Interviewer: A tyrosine on one of the target's helices meets several residues of the binder's loop. The target is a DUF1993 domain-containing protein from leotiomyceta, and the design is a 78-residue minibinder.

The target sequence is: MPGLYKQTVPVFIHYLINLSHLLTKGAQFCEQKEGMTAASMLSFRLIEDMRGLAYQVQSCSNTAKFTIERLGPHDVPTLEDTETTFDELQERIKRTIEILETAKPEAMDAMEDKEVIMETKMGNFRFATGQEYVSNYAIPNFHFHLTTAYCIMRHLGVPLGAFDYLKDVFHKV

The starting binder is: MSLPPRIQRRAEEWVFSLLFNLGVADPDRPEPDNAETLDENIPFARRKAAEAAEDGDDELAAVYRAAVEIIKELRRKV

A model of the two together, with the target as the first chain:
């Protein structure tokens, strides 16, 4: 069975590249469509109690980054959640990929059966194993925010389809 | 008079789910702006309570009124 590194880091990098692709199409749509500003798209919420597009990108970035901090325990840089432009979000994605490239595969794989503690200002949360953290939280949470970003942009009219989301996943034989 | 434990528990669950989605309780946001988010959600929870009461769902209205008080208490601690 693949270790925790192979299940996470290269897959997160692939989908961060795809998120960058989605955002490029979103930004182009704002340039072409009268009445659609970058600011309005980046702050748009599908519903009042869900955060806007910029937050979803930041959440993908943070979920990926904290996966290597918590599973390959080493300090990673703090990324502040301050982006207000497409260019800033693209820079955040690039920076996140650079951080993920510092991951240590053997250190991550060694966490497969080890407890993971998520510390928050509202309390601590425990996962019995690194595998549980990856399977039940990190991967689902990353794709929840990526899908929400996709759906915000598609709802607003950006011409996105499944092959933008799954870009470079399928290789015809 | 204290609320039934069922109403209090439902209110707590709704508040934590809401605030998690908005980043106040999100473990992957090390420095969220909790004050502003809590301030925005007091009137949101009040609207939910009023809507439930208008629909004749008195128990749900009580859940959302309890949620308003939970959010206000969290705000006092920030």

How should we read the comparisons?

Designer: Every structure here, like every gain, loss or tie, is computed rather than measured. That tyrosine is the target's Tyr55. Each candidate is made from the template, the best design so far, and compared with it.

Interviewer: The first candidate has glutamate in place of Asp28. In the binder's loop, that aspartate forms a salt bridge with target Arg70, hydrogen-bonds to Tyr137, rests against Phe66 and makes a backbone hydrogen bond with Asn62. What happens?

Designer: The edit is predicted to be damaging, and no reliable bound arrangement emerges. The charge is unchanged, so the extra methylene probably carries the carboxylate out of register with its partners.

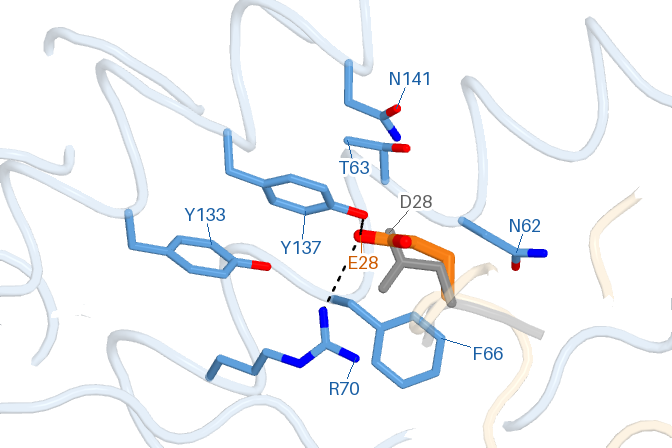
Glutamate in place of binder Asp28 near target Asn62, Phe66, Arg70 and Tyr137, with the old side chain gray, the new one orange and target residues blue. The close-ups each come from a single predicted structure, whose polar contacts are dashed; the discussion ignores those that don't recur across predictions.

Interviewer: What about serine in place of Phe16, which sits in the binder's first helix and only grazes target Met122?

Designer: It is predicted to be damaging, leaving the binder's placement uncertain. So faint a contact doesn't explain that, though the ring may support the binder's own fold.

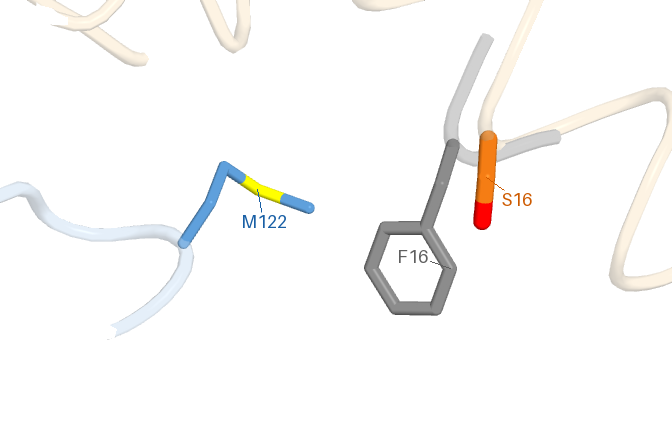
Serine in place of binder Phe16, with target Met122.

Interviewer: Take phenylalanine in place of Asp28 together with methionine in place of Arg29. The aspartate pairs with target Arg70. Its loop neighbour lies against target Tyr55, hydrogen-bonds to Gln58 and Ser59, and forms a salt bridge with Asp81.

Designer: This pair is predicted to be severely damaging, with no dependable model of the complex. Two hydrophobic side chains presumably suit these polar partners poorly, but I can't apportion the loss between them.

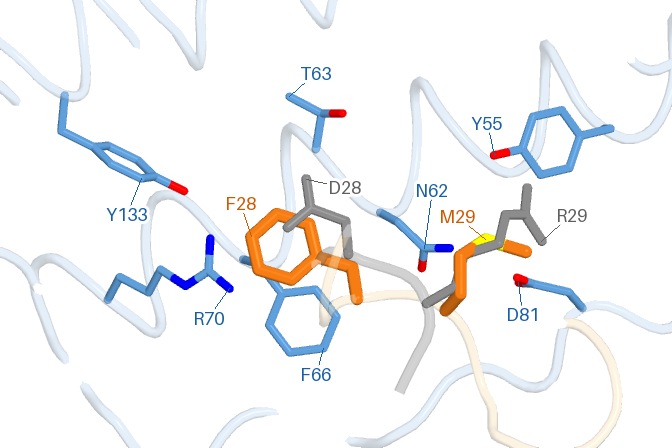
Phenylalanine and methionine in place of binder Asp28 and Arg29, with target Tyr55, Phe66, Arg70 and Asp81.

Interviewer: And leucine in place of Asn21, with glycine in place of Arg29? The asparagine, in the first helix, brushes target Asp49, Arg51 and Tyr55, and the arginine has the contacts just described.

Designer: Together they are predicted to be damaging. The binder can't be placed with confidence, and this candidate alone doesn't tell us which edit is responsible.

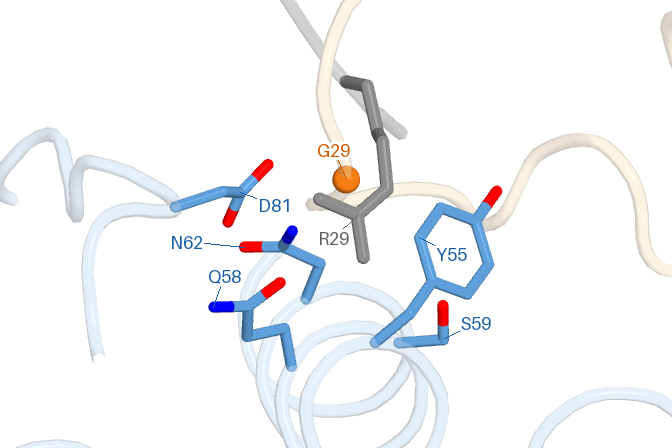
Glycine in place of binder Arg29, with the variant laid onto the template's pose beside target Tyr55, Gln58, Ser59 and Asp81.

Interviewer: Suppose we have tyrosine in place of Phe20 and glutamate in place of Asp28. The first-helix phenylalanine just reaches target Tyr55, while the aspartate engages target Arg70 and its surroundings.

Designer: That is predicted to be damaging, and the bound geometry is unresolved. The glutamate is harmful alone, so it could account for the result without any effect from the tyrosine.

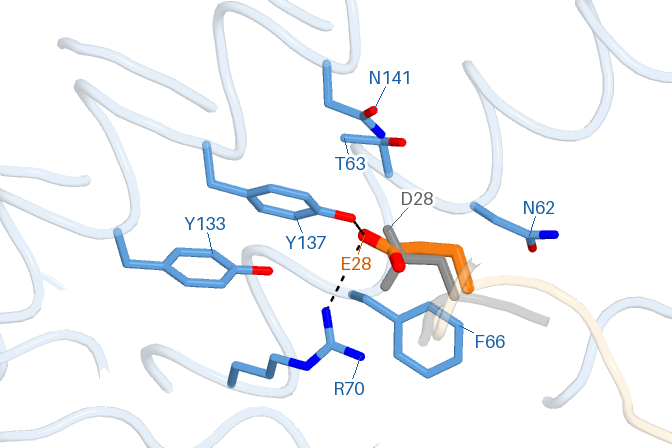
Glutamate in place of binder Asp28, with target Asn62, Phe66, Arg70 and Tyr137.

Interviewer: How does glutamate in place of Arg29 fare, where the arginine pairs with target Asp81?

Designer: Reversing the charge is predicted to be damaging. There is no trustworthy pose to inspect, but repulsion from target Asp81 is a reasonable inference.

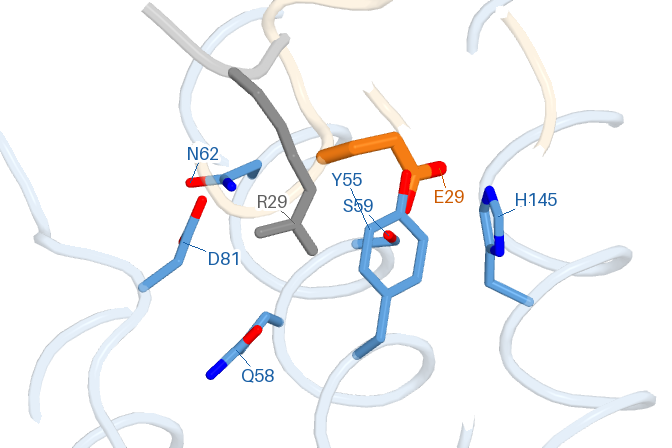
Glutamate in place of binder Arg29, with the variant laid onto the template's pose beside target Tyr55, Gln58, Ser59 and Asp81.

Interviewer: In the binder's second helix, Thr37 hydrogen-bonds to target Arg51. What does tryptophan in place of Thr37 do?

Designer: It is predicted to be damaging, and no convincing complex results. The bulky indole probably can't reproduce a bond made by a small hydroxyl, and it may crowd the site.

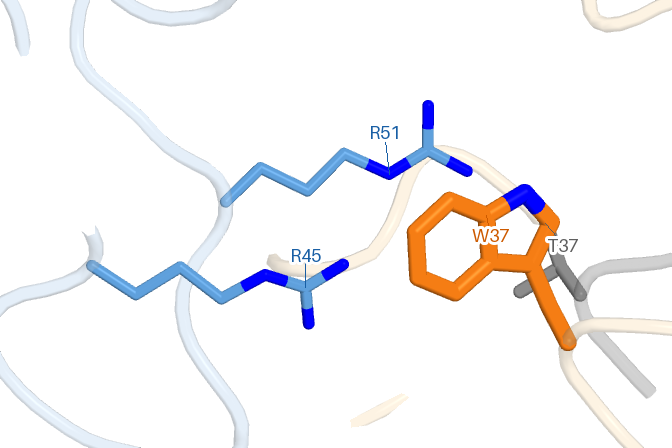
Tryptophan in place of binder Thr37, with target Arg45 and Arg51.

Interviewer: In the third helix, a leucine leans on target Met122. What about tyrosine in place of Leu74?

Designer: That edit is predicted to be tolerated. Tyrosine meets the same methionine, so either side chain seems to supply adequate nonpolar surface. The starting design remains the template.

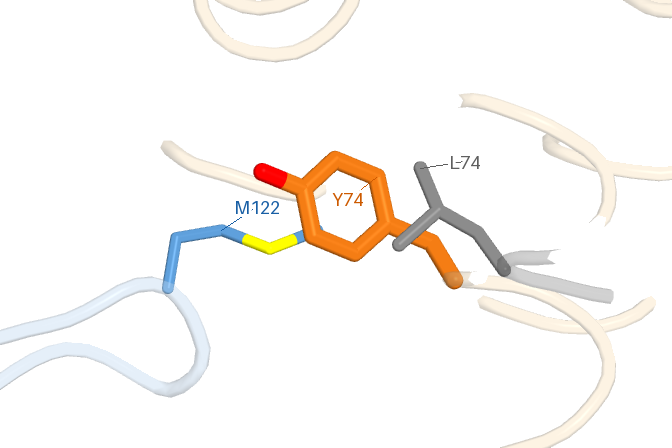
Tyrosine in place of binder Leu74, with target Met122.

Interviewer: Now consider glycine in place of Arg29 by itself. The arginine contacts target Tyr55, Gln58, Ser59 and Asp81.

Designer: This is predicted to be strongly advantageous, and it becomes the template. Glycine hardly touches the target, but the binder's Pro30 now settles against target Tyr55 and Gln58. Removing the long side chain, or freeing the backbone, probably lets the loop seat better. That also casts suspicion on the leucine at binder position 21 in the earlier pair.

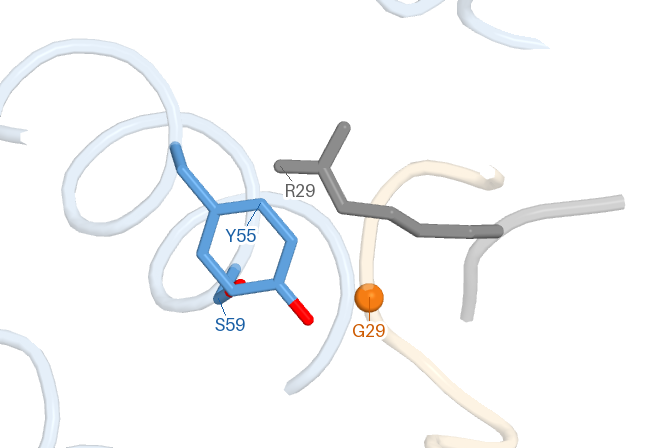
Glycine in place of binder Arg29, with the old binder laid onto the new pose beside target Tyr55 and Ser59.

Interviewer: Next is valine in place of Pro32, with aspartate in place of Asn34. The loop proline skims target Arg51, and the second-helix asparagine has no consistent target partner.

Designer: The pair is predicted to be advantageous, and both edits are carried forward. Val32 nestles against target Arg51 and Tyr55, and Asp34 forms a salt bridge with target Lys121. The binder's Pro30 also reaches target Ser59, while its Glu31 gains a backbone hydrogen bond with target Asp81. Packing and charge pairing may both contribute, though neither edit is isolated.

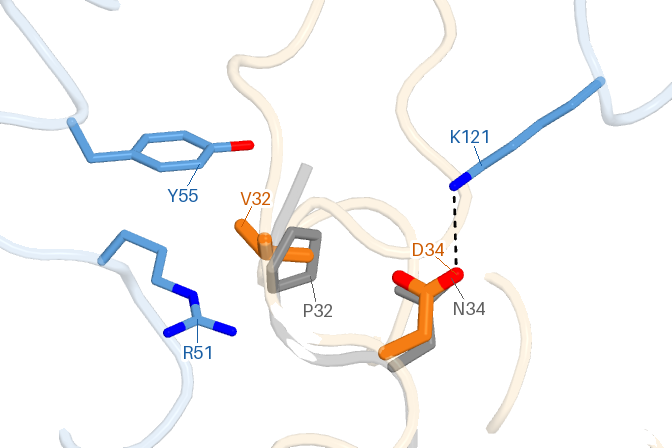
Valine and aspartate in place of binder Pro32 and Asn34, with target Arg51, Tyr55 and Lys121.

Interviewer: The binder's Pro30 now lies against target Tyr55, Gln58, Ser59 and Asp81. What happens with asparagine in place of Pro30?

Designer: It is predicted to be damaging. Asparagine still touches target Tyr55 and Asp81 and hydrogen-bonds to Ser59 and Asn62, but binder Val32 loses both its contacts. Proline's rigid ring may hold the loop in a shape that is worth more than those new bonds.

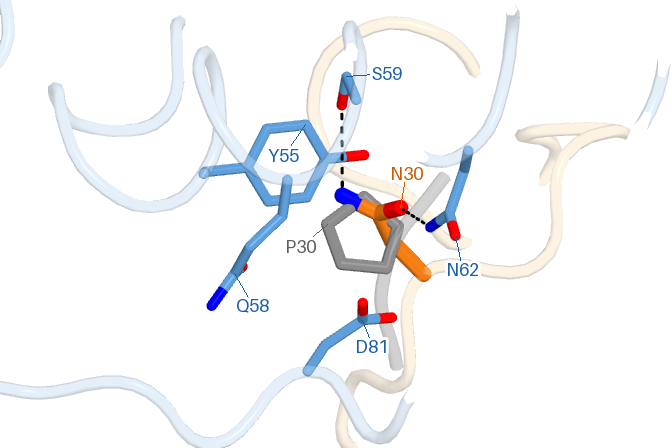
Asparagine in place of binder Pro30, with target Tyr55, Ser59, Asn62 and Asp81.

Interviewer: In the first helix, take methionine in place of Phe20 and tyrosine in place of Leu22. The phenylalanine grazes target Tyr55. The leucine fits against target Asp49, Met50 and Arg51, with a backbone hydrogen bond to that arginine.

Designer: These edits are predicted to be severely damaging. Met20 finds no lasting contact, and Tyr22 lies against target Tyr55 instead of the leucine's partners. A new salt bridge from binder Glu40 to target Arg45 doesn't compensate. Losing the leucine's fit is a plausible cause, although the methionine may contribute.

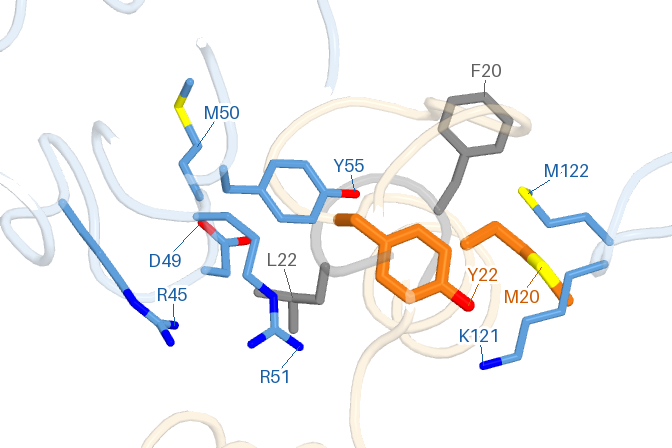
Tyrosine and methionine in place of binder Leu22 and Phe20, with target Asp49, Met50, Arg51 and Tyr55.

Interviewer: What about aspartate in place of Pro30, whose partners include target Tyr55 and Asp81?

Designer: Aspartate is predicted to be highly damaging. It makes a backbone hydrogen bond with target Asp81 but brings two negative charges together, which probably displaces the loop. Binder Glu31 loses its backbone bond and Val32 its packing. Binder Phe16, Pro27 and Asp28 gain contacts with target Phe125, Arg70 and Asn62, respectively, without making up the loss.

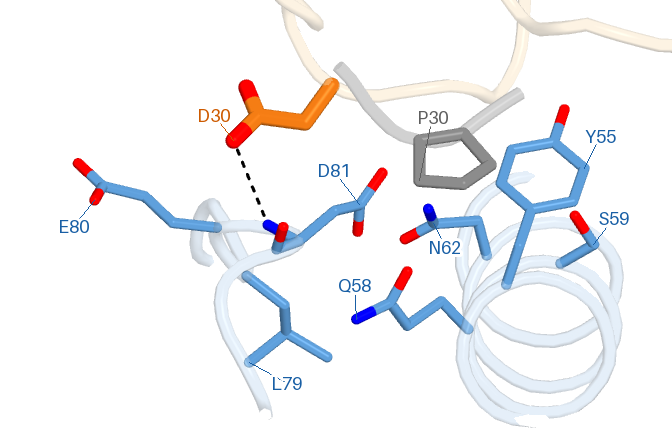
Aspartate in place of binder Pro30, with target Tyr55, Gln58, Ser59 and Asp81.

Interviewer: Consider methionine in place of Gly29 and valine in place of Pro30. The glycine lightly touches target Tyr55 and Asn62, and the proline covers the patch around Tyr55 and Asp81.

Designer: The combination is predicted to be severely damaging. Met29 reaches target Lys121, and Val30 keeps the proline's partners, so the contacts don't explain the drop. The glycine and proline may allow a backbone turn that their replacements disfavor.

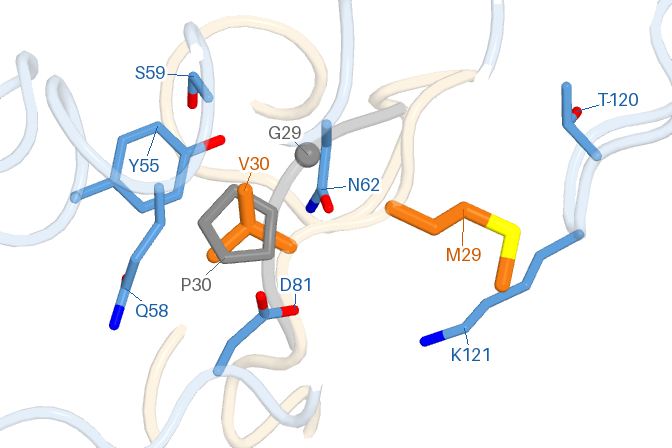
Valine and methionine in place of binder Pro30 and Gly29, with target Tyr55, Gln58, Asp81 and Lys121.

Interviewer: And asparagine in place of Leu18, with leucine in place of Ala25? The first-helix leucine rests on target Asp49, and the loop alanine on target Met122.

Designer: They are predicted to be tolerated, and the template stays as it is. Both positions keep their partners, and Asn18 adds a hydrogen bond to target Asp49. These spots seem permissive, though opposing effects could cancel.

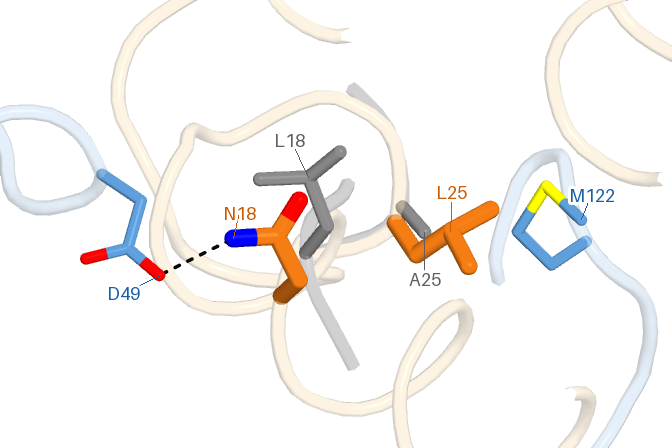
Asparagine and leucine in place of binder Leu18 and Ala25, with target Asp49 and Met122.

Interviewer: How about phenylalanine in place of Pro30, where the proline meets target Tyr55, Gln58, Ser59 and Asp81?

Designer: The aromatic ring is predicted to be highly damaging. It makes only glancing contact with target Asn62, Asp81 and Lys121. It is probably too large for the space, and it lacks proline's backbone constraint.

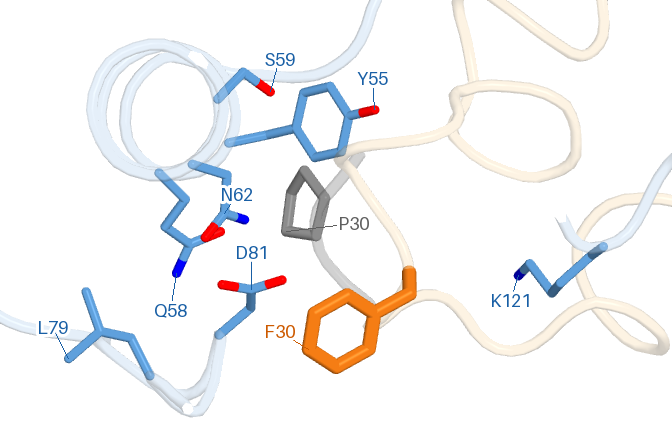
Phenylalanine in place of binder Pro30, with target Tyr55, Asn62, Asp81 and Lys121.

Interviewer: What does glutamate in place of Asn21 do? That first-helix asparagine brushes target Asp49, Arg51 and Tyr55.

Designer: It is predicted to be advantageous and joins the template. Glu21 presses against target Met50 and Phe144, although binder Asp26 loses its hydrogen bond to target Tyr55. Because the new partners are nonpolar, the gain may owe more to reach than to charge.

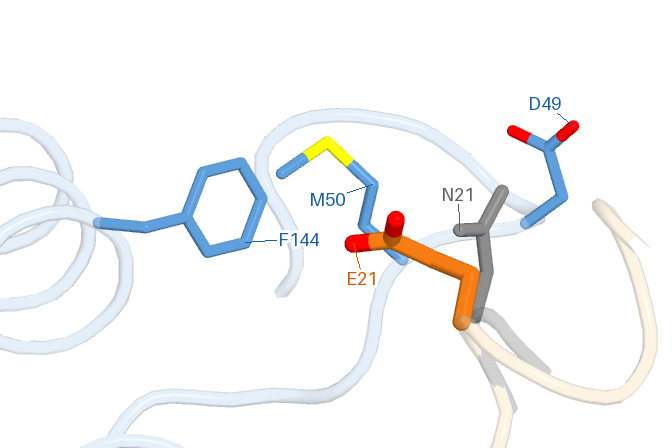
Glutamate in place of binder Asn21, with target Asp49, Met50 and Phe144.

Interviewer: And methionine in place of Glu21, which sits against target Met50 and Phe144?

Designer: Methionine is predicted to be tolerated, and the template keeps glutamate. The same contacts persist, suggesting that a long, unbranched side chain is what counts. The shorter, branched leucine seen earlier may not fit that way.

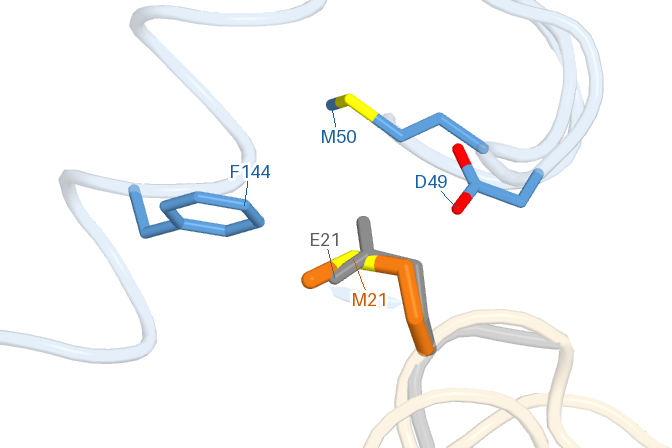
Methionine in place of binder Glu21, with target Asp49, Met50 and Phe144.

Interviewer: Which design comes out best overall?

Designer: The one with glutamate in place of Asn21, glycine in place of Arg29, valine in place of Pro32 and aspartate in place of Asn34. Together these edits are predicted to be strongly advantageous over the start, and the interface is modelled with confidence.

Its sequence is: MSLPPRIQRRAEEWVFSLLFELGVADPDGPEVDDAETLDENIPFARRKAAEAAEDGDDELAAVYRAAVEIIKELRRKV

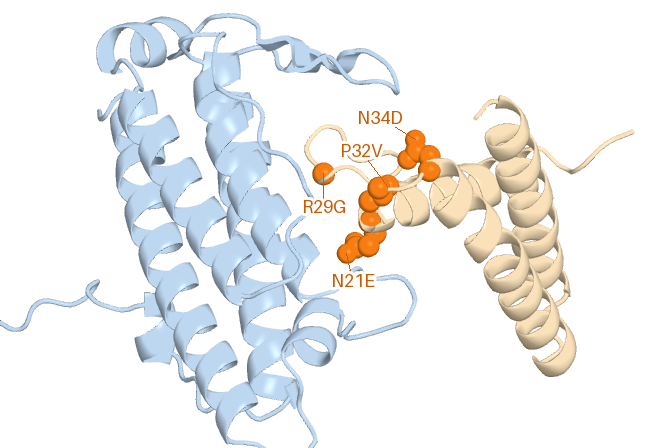
The whole final complex, with the target pale blue, the binder pale orange and side chains that differ from the start as orange spheres.

Interviewer: So what does this target want from a binder?

Designer: The predictions favor a loop fitted closely around target Tyr55, with glycine at binder position 29 and proline at 30. They favor aspartate at 28, facing target Arg70 and Tyr137, where even glutamate falls short. Valine at 32 and aspartate at 34 are favored as a pair, one against target Arg51 and Tyr55, the other opposite target Lys121.

On the binder's helices, they favor a long, unbranched side chain at 21 that reaches target Met50 and Phe144, threonine at 37 for target Arg51, phenylalanine at 16 and probably leucine at 22. Binder Phe44 and Arg47 meet the acidic patch around target Glu48, though no edit probes them. Binder positions 18, 25 and 74 appear more forgiving. The predictions argue against negative charge at binder positions 29 and 30 near target Asp81, large aromatic rings at 30 or 37, and trading the loop's fit for extra hydrogen bonds.